# Nanobody design review: the cold shock-like protein CspC

The target is CspC, a cold shock-like protein from Pseudoalteromonas. Proteins of this family are small, compact folds that typically bind single-stranded nucleic acid. The binder is a nanobody, a single antibody domain that reaches its target mainly through three loops, CDR1 to CDR3. Both chains are numbered sequentially from their first residue.

Target sequence: MFISGLVTNFNRAKEYGFMRQCDIQGGTLKTSGDDVFFHINNIDPLSLRYVNIGSVLHFEIIETDKGSKAINIFSPLQSSQQKTNNILFS

Starting nanobody: QVQLVESGGGLVQAGASLRLSCAASGSIDGDGIGVMGWYRQAPGKQRELVAAIIVRSGRANYADSVKGRFTISRDRAKNMVYLQMNSLKPEDTAVYYCNFLRLLSDYNYESWGQGTQVTVSS

Modelled complex:
């Protein structure tokens, strides 16, 4: 199941970052929950130009022994491409 | 600062193959995250991203319209990026542009080639 997350930290030299789950309620972005780790190798290369602190990305969570990790990450700004065609709301 | 030069375009018939090359004037490795891409622009259409590859890992993805027919690859040591285009169709006719994007801590660098024409006749 795909969810949205707001990028809160992005260490480009080490190629990882963190997101907080988010949703838009009444036109306002609301974040919740703990940080979710991501590595750039789990981001669709077609989306990388849109990834920065403050970006909203779509992803799936898996649980690992080190905590929650994001997989299958992509940007909705690539909405005419492959990933957003599979999201129920787009 | 990195300059990009494409080559390998031409006129071919539908069903043929072409291989595009993109030579970078400097290292495509380095600080930050390097992403090489191929874009294309057909007459009267918007430029579209066709394929992208993460330089360090080699992970790539493709637009739906070319998936299964096109393959992007890179040679980190030679600072080269390639686009193998198989089973070409007339709708693949476009100017193809090489792009280099480097994501740095404070800002991004982006470079574009001048483009190479690919024409596919029926």
């Amino acid at each position: 199941m795909f969810i949205s997350g707001l990028v809160t930290n992005f260490n480009r030299a080490k190629e990882y970052g963190f997101m907080r789950q988010c949703d838009i309620q009444g036109g306002t972005l609301k974040t919740s929950g703990d940080d979710v780790f991501f590595h750039i190798n789990n981001i669709d290369p077609l989306s990388l130009r849109y990834v920065n602190i403050g970006s909203v990305l779509h992803f799936e969570i898996i649980e690992t022994d080190k905590g929650s990790k994001a997989i299958n990450i992509f940007s909705p700004l690539q909405s005419s491409q492959q990933k957003t065609n599979n999201i129920l709301f787009s | 600062q990195v300059q990009l030069v494409e080559s390998g375009g031409g006129l071919v018939q539908a069903g043929a193959s072409l291989r595009l090359s993109c030579a970078a004037s400097g290292s495509i490795d380095g600080d930050g995250i390097g992403v090489m891409g191929w874009y294309r622009q057909a007459p009267g259409k918007q430029r579209e991203l066709v394929a992208a590859i993460i330089v360090r890992s080699g992970r790539a993805n493709y637009a739906d319209s070319v998936k299964g027919r096109f393959t992007i690859s890179r040679d980190r040591a030679k600072n080269m990026v390639y686009l193998q285009m198989n089973s070409l169709k007339p709708e693949d006719t476009a100017v193809y542009y090489c792009n280099f994007l480097r994501l740095l801590s404070d800002y991004n660098y982006e470079s574009w080639g001048q483009g190479t024409q690919v024409t596919v006749s029926s």

The structures and the binding outcomes described here are all computed from models of the complex; none is measured.

The site on the target centers on the stretch from I40 to R49, mostly helical, which offers a greasy surface (I40, P45, L46, L48) edged by polar and charged groups (N41, D44, R49). Beside it lie F10 and E15 on strands and R12 in a loop.

In the starting model, the binder's CDR1 places I33 against F10, R12 and I40, and V35 against L48. In CDR2, A52 and I54 pack on P45, R56 forms a salt bridge with E15, and S57, R59 and N61 hydrogen-bond around N41 to D44. In CDR3, L101 packs on R49, L103 packs on R12, the backbone of L104 and the side chain of N108 hydrogen-bond to R12, and E110 forms a salt bridge with R49. Two framework residues, Y39 and L49, meet R49 and L46.

## L104E

The substitution L104E, in CDR3, is predicted to bind more tightly than the starting design, and it becomes the best design so far. L104 meets the target's R12 through a backbone hydrogen bond, and E104 keeps that bond. The backbone of the binder's Y107 gains one to R12 as well. A likely reason for the gain is charge: an acidic side chain now sits near a basic target residue.

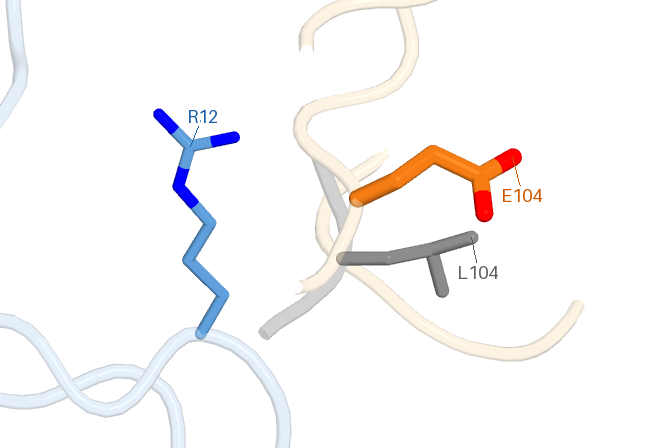
Close-up of L104E beside the target's R12, with the old side chain in gray, the new one in orange and the target residue in blue. Here and below, any dashes link polar atoms that lie close in one sampled model; the description keeps to bonds found in a majority of the models.

## I33Y/R56L/N108S

This mutant changes one residue in each CDR: I33Y, R56L and N108S. It is expected to be a far weaker binder, so the L104E design stays the best. Before the change, I33 packs on F10, R12, E15 and I40, R56 pairs with E15, and N108 hydrogen-bonds to R12. Afterward the model settles on no reliable placement, so the new contacts cannot be read. One plausible factor is that leucine at 56 has no charge to offer E15, but the three substitutions cannot be separated.

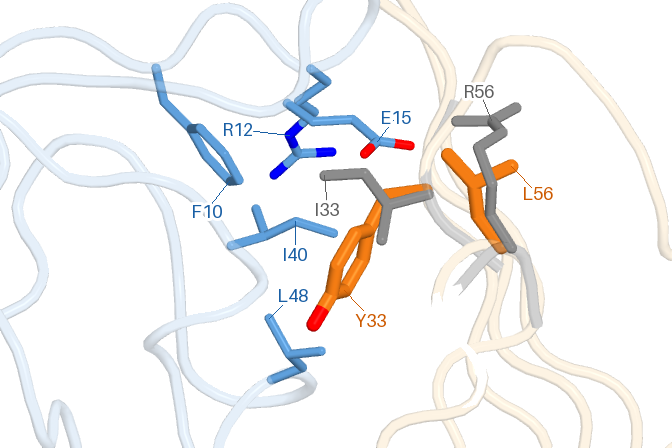
Close-up of I33Y and R56L, with the mutant laid onto the earlier design's pose, near the target's F10, R12, E15, I40 and L48.

## S57T

The single substitution S57T, in CDR2, underperforms the best design so far in silico, and is not carried forward. S57 hydrogen-bonds to the target's N41; T57 holds no lasting contact with the target. The binder's R59 picks up a hydrogen bond to the backbone of I40, while I54 loses its packing on that residue. Threonine keeps the hydroxyl, so its extra bulk may be what disturbs this spot.

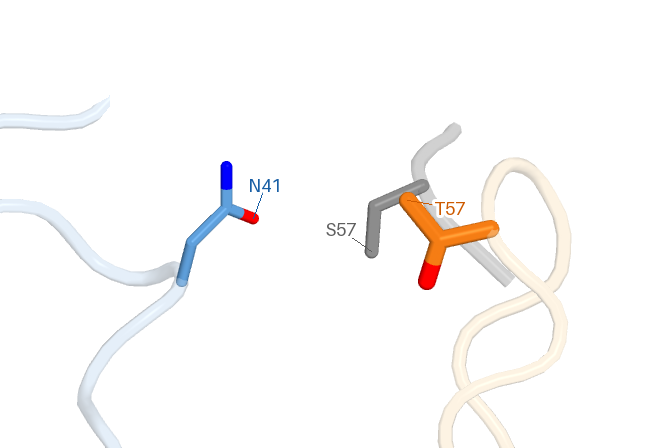
Close-up of S57T beside the target's N41.

## G32P/V35D/E110S

With G32P and V35D in CDR1 and E110S in CDR3, the mutant is predicted to bind much more weakly, and the best design is unchanged. G32 has only marginal contact with R12 and E15, but V35 packs on L48 and E110 forms a salt bridge with R49. The modeled complex is too uncertain to show what replaces them. V35D probably hurts by setting a charge against greasy L48, though its share of the loss is unknown.

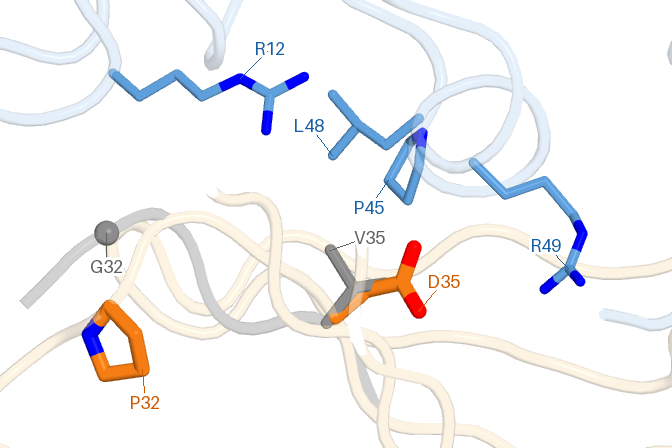
Close-up of G32P and V35D, with the mutant laid onto the earlier design's pose, near the target's R12, P45, L48 and R49.

## I33V/N61V/N108Q

Combining I33V, N61V and N108Q is expected to reduce affinity sharply, so this mutant is set aside. V33 keeps I40 but loses F10, R12 and E15. V61 still packs on P45, without N61's hydrogen bond to D44 or its contact with L46. Q108 preserves the hydrogen bond to R12. The whole pose shifts: V35 and I54 both lose L48, and R59 loses P45, while R56 gains a hydrogen bond to the backbone of A13. Valine's inability to hydrogen-bond through its side chain would account for the lost link to D44, but not for the entire result.

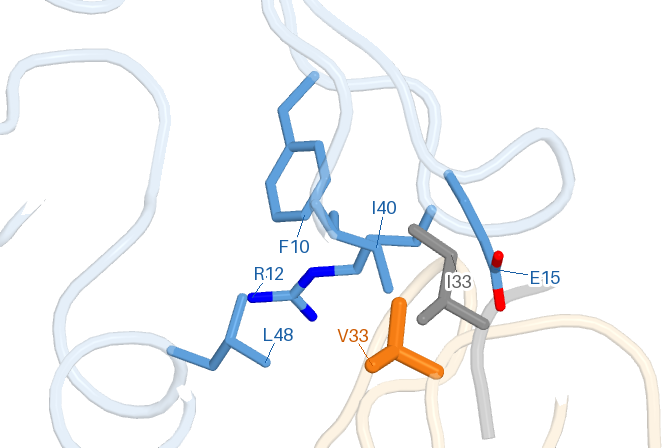
Close-up of I33V near the target's F10, R12, E15, I40 and L48.

## I54L/L101S/L103H

The mutant carrying I54L in CDR2 with L101S and L103H in CDR3 is predicted to bind more weakly, and the best design so far holds its place. The binder settles differently on the target. L54 trades P45 and L48 for E15 and N41 while keeping I40. S101 loses L101's packing on R49, and H103 moves from F10 and R12 to L48 and R49. Y39 also gives up its hydrogen bond to R49. Serine's small, polar side chain may explain the loss at 101; the new contacts elsewhere do not appear to compensate.

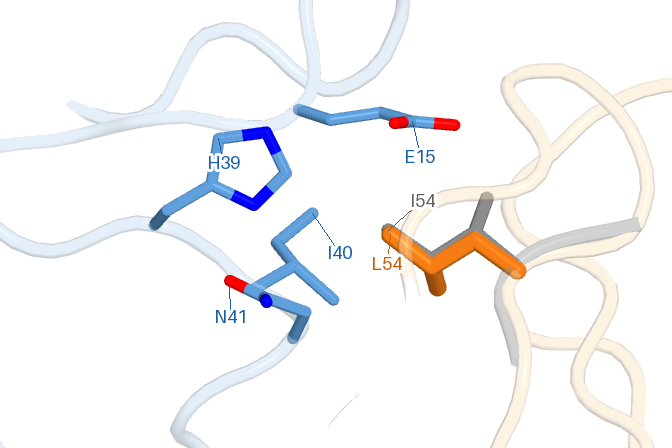
Close-up of I54L, with the old binder laid onto the new pose, near the target's E15, H39, I40 and N41.

## I33E

I33E, tested alone, is expected to be a far weaker binder, and the best design does not change. I33 packs on F10, R12, E15 and I40. With E33, the modeling gives no dependable pose. The likely problem is a charged side chain where the binder had a greasy one facing F10 and I40.

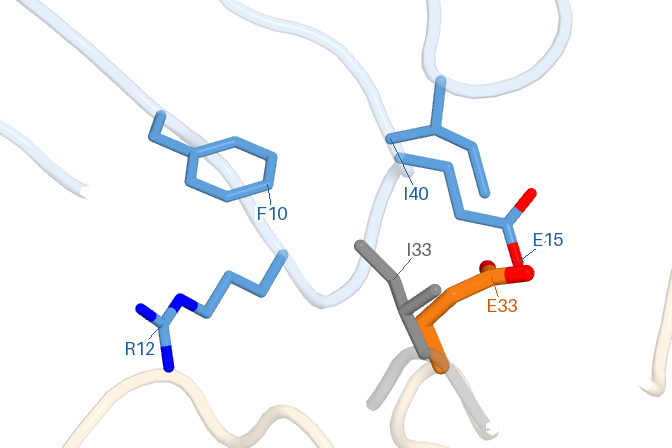
Close-up of I33E, with the mutant laid onto the earlier design's pose, near the target's F10, R12, E15 and I40.

## A60V

A60V, a lone substitution in CDR2, underperforms by a wide margin in silico, leaving the best design as it was. A60 only grazes the target's P45, and no trustworthy pose emerges for V60. The contacts do not explain so large a loss from so small a change.

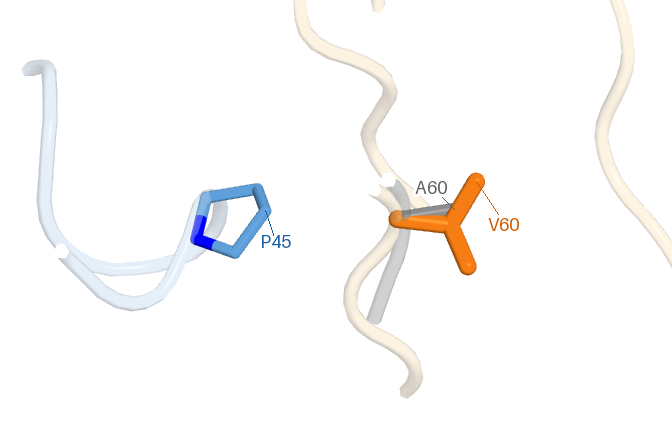
Close-up of A60V, with the mutant laid onto the earlier design's pose, near the target's P45.

## L103Y

L103Y, a single CDR3 substitution, is predicted to bind far more weakly and is not kept. L103 packs on the target's F10 and R12, whereas the position of Y103 cannot be modeled with confidence. Tyrosine's larger, aromatic side chain may not suit the space that leucine fills.

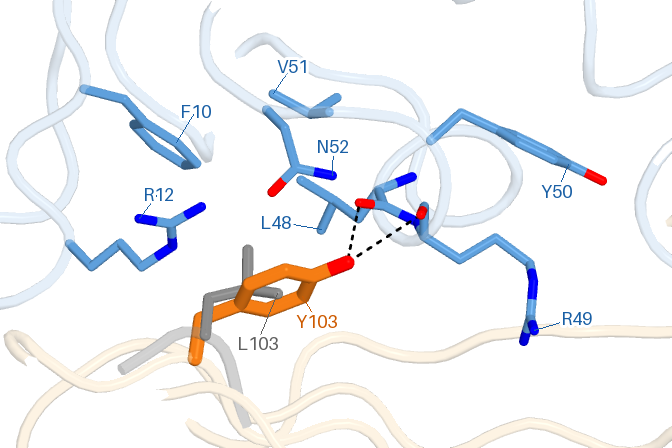
Close-up of L103Y near the target's F10, R12, L48, R49, Y50, V51 and N52.

## I33V/S57N/L101Q

Here I33V, S57N and L101Q are made together, and the mutant is expected to lose much of its affinity; the best design so far stands. The residues replaced are I33, packed on F10, R12, E15 and I40; S57, hydrogen-bonded to N41; and L101, packed on R49. Their replacements have no clearly defined positions. Valine is smaller than isoleucine and glutamine is more polar than leucine, so a poorer greasy fit is possible, but no single change can be blamed.

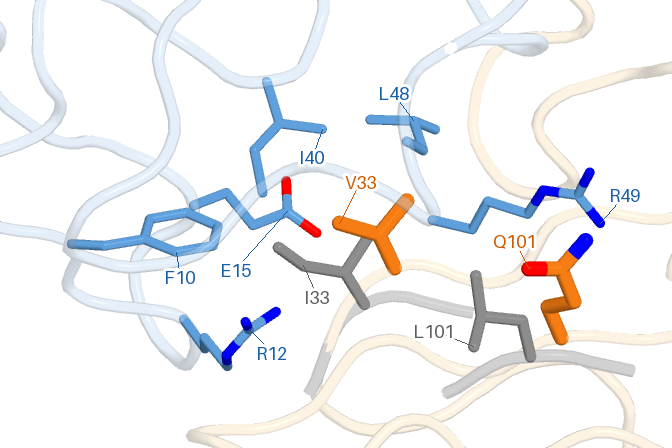
Close-up of I33V and L101Q near the target's F10, R12, E15, I40, L48 and R49.

## I33Y/A52V/L101V

The combination I33Y, A52V and L101V is predicted to bind much more weakly, so it too is dropped. In the best design, I33 covers F10, R12, E15 and I40, A52 packs on P45 and L46, and L101 packs on R49. The mutant's pose is unresolved. Added bulk at 33 and 52, where the binder already sits close to the target, may contribute.

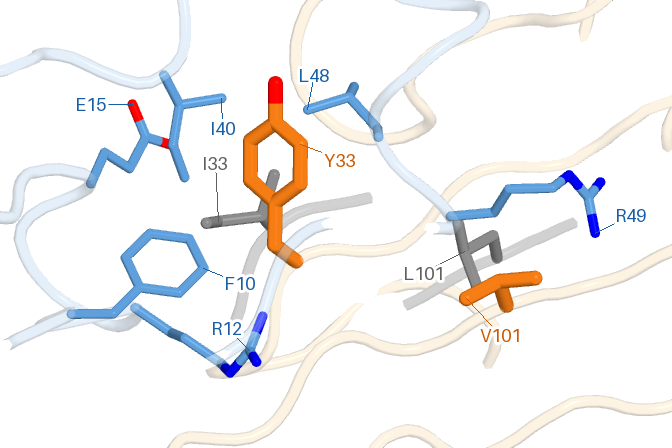
Close-up of I33Y and L101V near the target's F10, R12, E15, I40, L48 and R49.

## I54S

On its own, I54S in CDR2 is expected to reduce affinity greatly, and the best design remains in place. I54 packs on the target's I40, P45 and L48. The model finds no convincing arrangement for S54. Serine is smaller and polar, so it probably cannot replace that greasy contact.

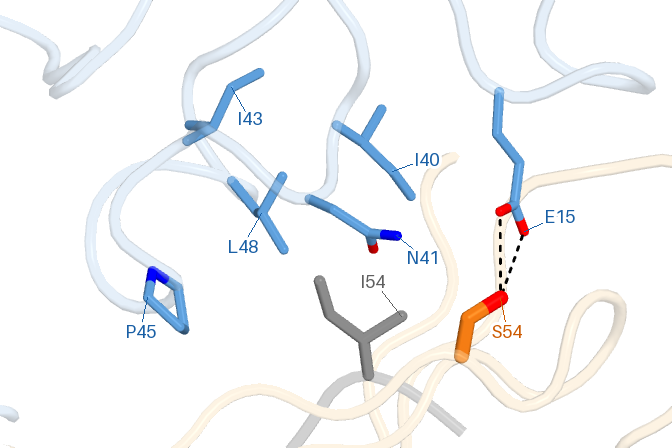
Close-up of I54S near the target's E15, I40, N41, I43, P45 and L48.

## I53P

I53P, one position earlier in CDR2, is also predicted to be a far weaker binder when made alone; it is not carried forward. I53 has only slight contact with P45, and the pose of the P53 mutant is unclear. Lost contact alone therefore does not explain the size of the effect.

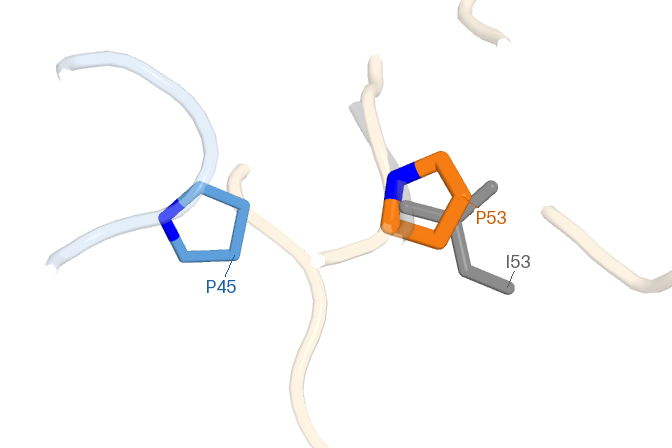
Close-up of I53P, with the mutant laid onto the earlier design's pose, near the target's P45.

## E104D/Y107G/N108D

This CDR3 mutant joins E104D, Y107G and N108D. It outperforms the L104E design in silico and becomes the best design so far. D108 replaces N108's hydrogen bond to R12 with a salt bridge. The backbone hydrogen bonds from 104 and 107 to R12 disappear: D104 stays only just within reach, and G107 has no stable contact. I33 also loses its packing on R12. The new charge pairing at 108 is the likeliest benefit, although the three substitutions are not tested apart.

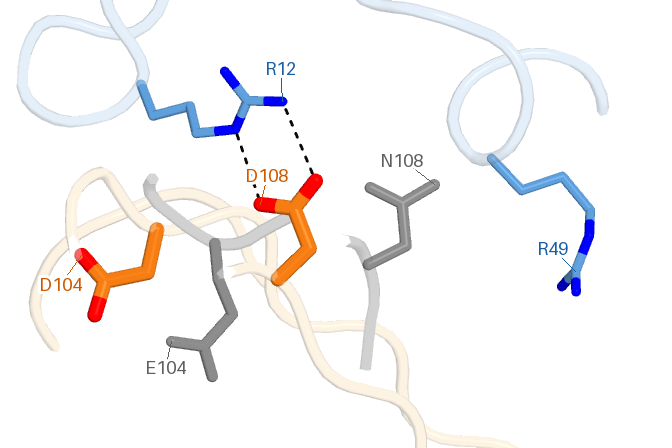
Close-up of E104D and N108D near the target's R12 and R49.

## A52T/I53N/L103F

Made on the new best design, A52T, I53N and L103F together are expected to weaken binding severely, so the design carrying D108 is retained. A52 packs on P45 and L46, I53 lightly touches P45, and L103 packs on F10 and R12. None of the three new residues can be placed reliably. Phenylalanine's bulkier aromatic ring may fit poorly at 103, but the combination hides its individual effect.

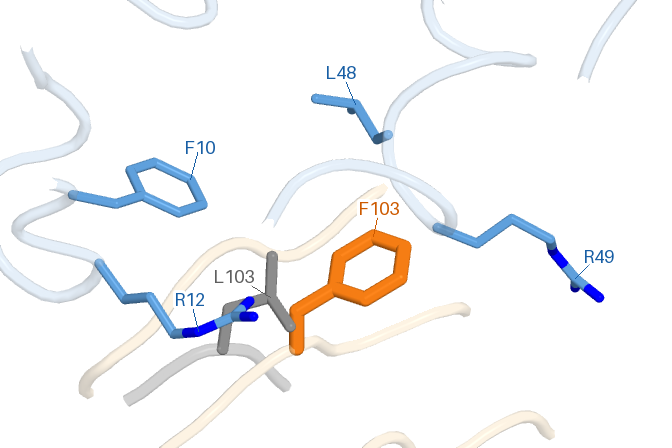
Close-up of L103F near the target's F10, R12, L48 and R49.

## G32R/R59K/S105N

The mutant with G32R, R59K and S105N is predicted to bind far more weakly, and the best design is again unchanged. K59 keeps R59's hydrogen bond to the backbone of N41 but loses the one to I43, along with its packing on N41. N105 gains packing and a side-chain hydrogen bond to the backbone of R12, while R32 makes no lasting contact. S57 loses N41, and L103 loses F10. Lysine has fewer hydrogen-bonding groups than arginine, which may explain the loss at 59, though not necessarily the whole decline.

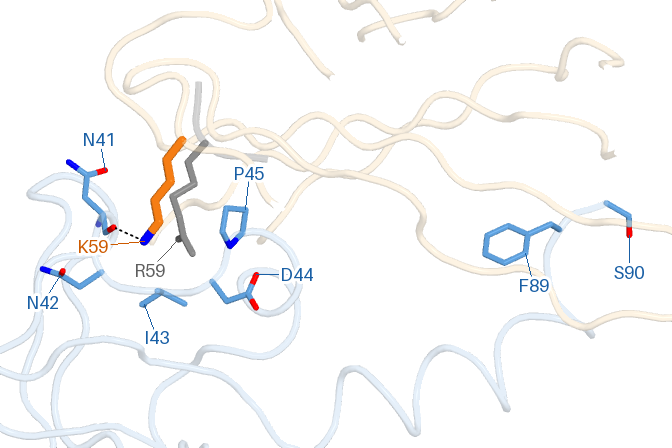
Close-up of R59K near the target's N41, N42, I43, D44, P45, F89 and S90.

## The overall best design

The best design overall is the E104D/Y107G/N108D mutant. Relative to the start, it carries L104D, Y107G and N108D, and it is predicted to bind far more tightly. Confidence in its modeled interface is moderate.

Final nanobody: QVQLVESGGGLVQAGASLRLSCAASGSIDGDGIGVMGWYRQAPGKQRELVAAIIVRSGRANYADSVKGRFTISRDRAKNMVYLQMNSLKPEDTAVYYCNFLRLDSDGDYESWGQGTQVTVSS

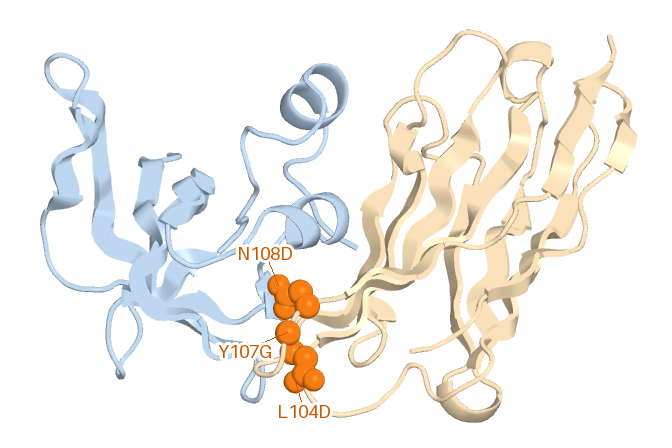
The whole final complex, with the target in pale blue, the binder in pale orange and the side chains that differ from the start shown as orange spheres.

## What this target wants from a binder

The predictions favor a greasy center with charged partners around it. At the center, binder residues I33, V35, A52 and I54 cover F10, I40, P45, L46 and L48 of the target. Isoleucine is the best choice tried at 33: glutamate fails alone, while valine and tyrosine fail only in combinations. Isoleucine is also favored at 54, where serine alone is costly and leucine appears only in a weaker combination. Keeping V35 and A52 is prudent, but their replacements are never isolated.

In CDR3, leucine is favored at 103. Tyrosine fails there alone, and histidine and phenylalanine appear only in weaker combinations. L101 packs on R49, and every mutant that replaces it is predicted to be weaker, always alongside other changes.

The target's R12 seems to reward acidity. Glutamate at 104 helps alone, and aspartate at 108 forms a salt bridge in the best design, though its separate contribution is untested. E110 facing R49 and R56 facing E15 follow the same logic of opposite charges, and are sensible to keep.

Along N41 to D44, the predictions favor S57, R59 and N61 as hydrogen-bonding side chains. Only the change at 57 is tested alone, and even the closely related threonine is worse. Finally, light contact does not mean freedom to mutate: A60V and I53P are both predicted to be very damaging, for reasons the contacts leave open.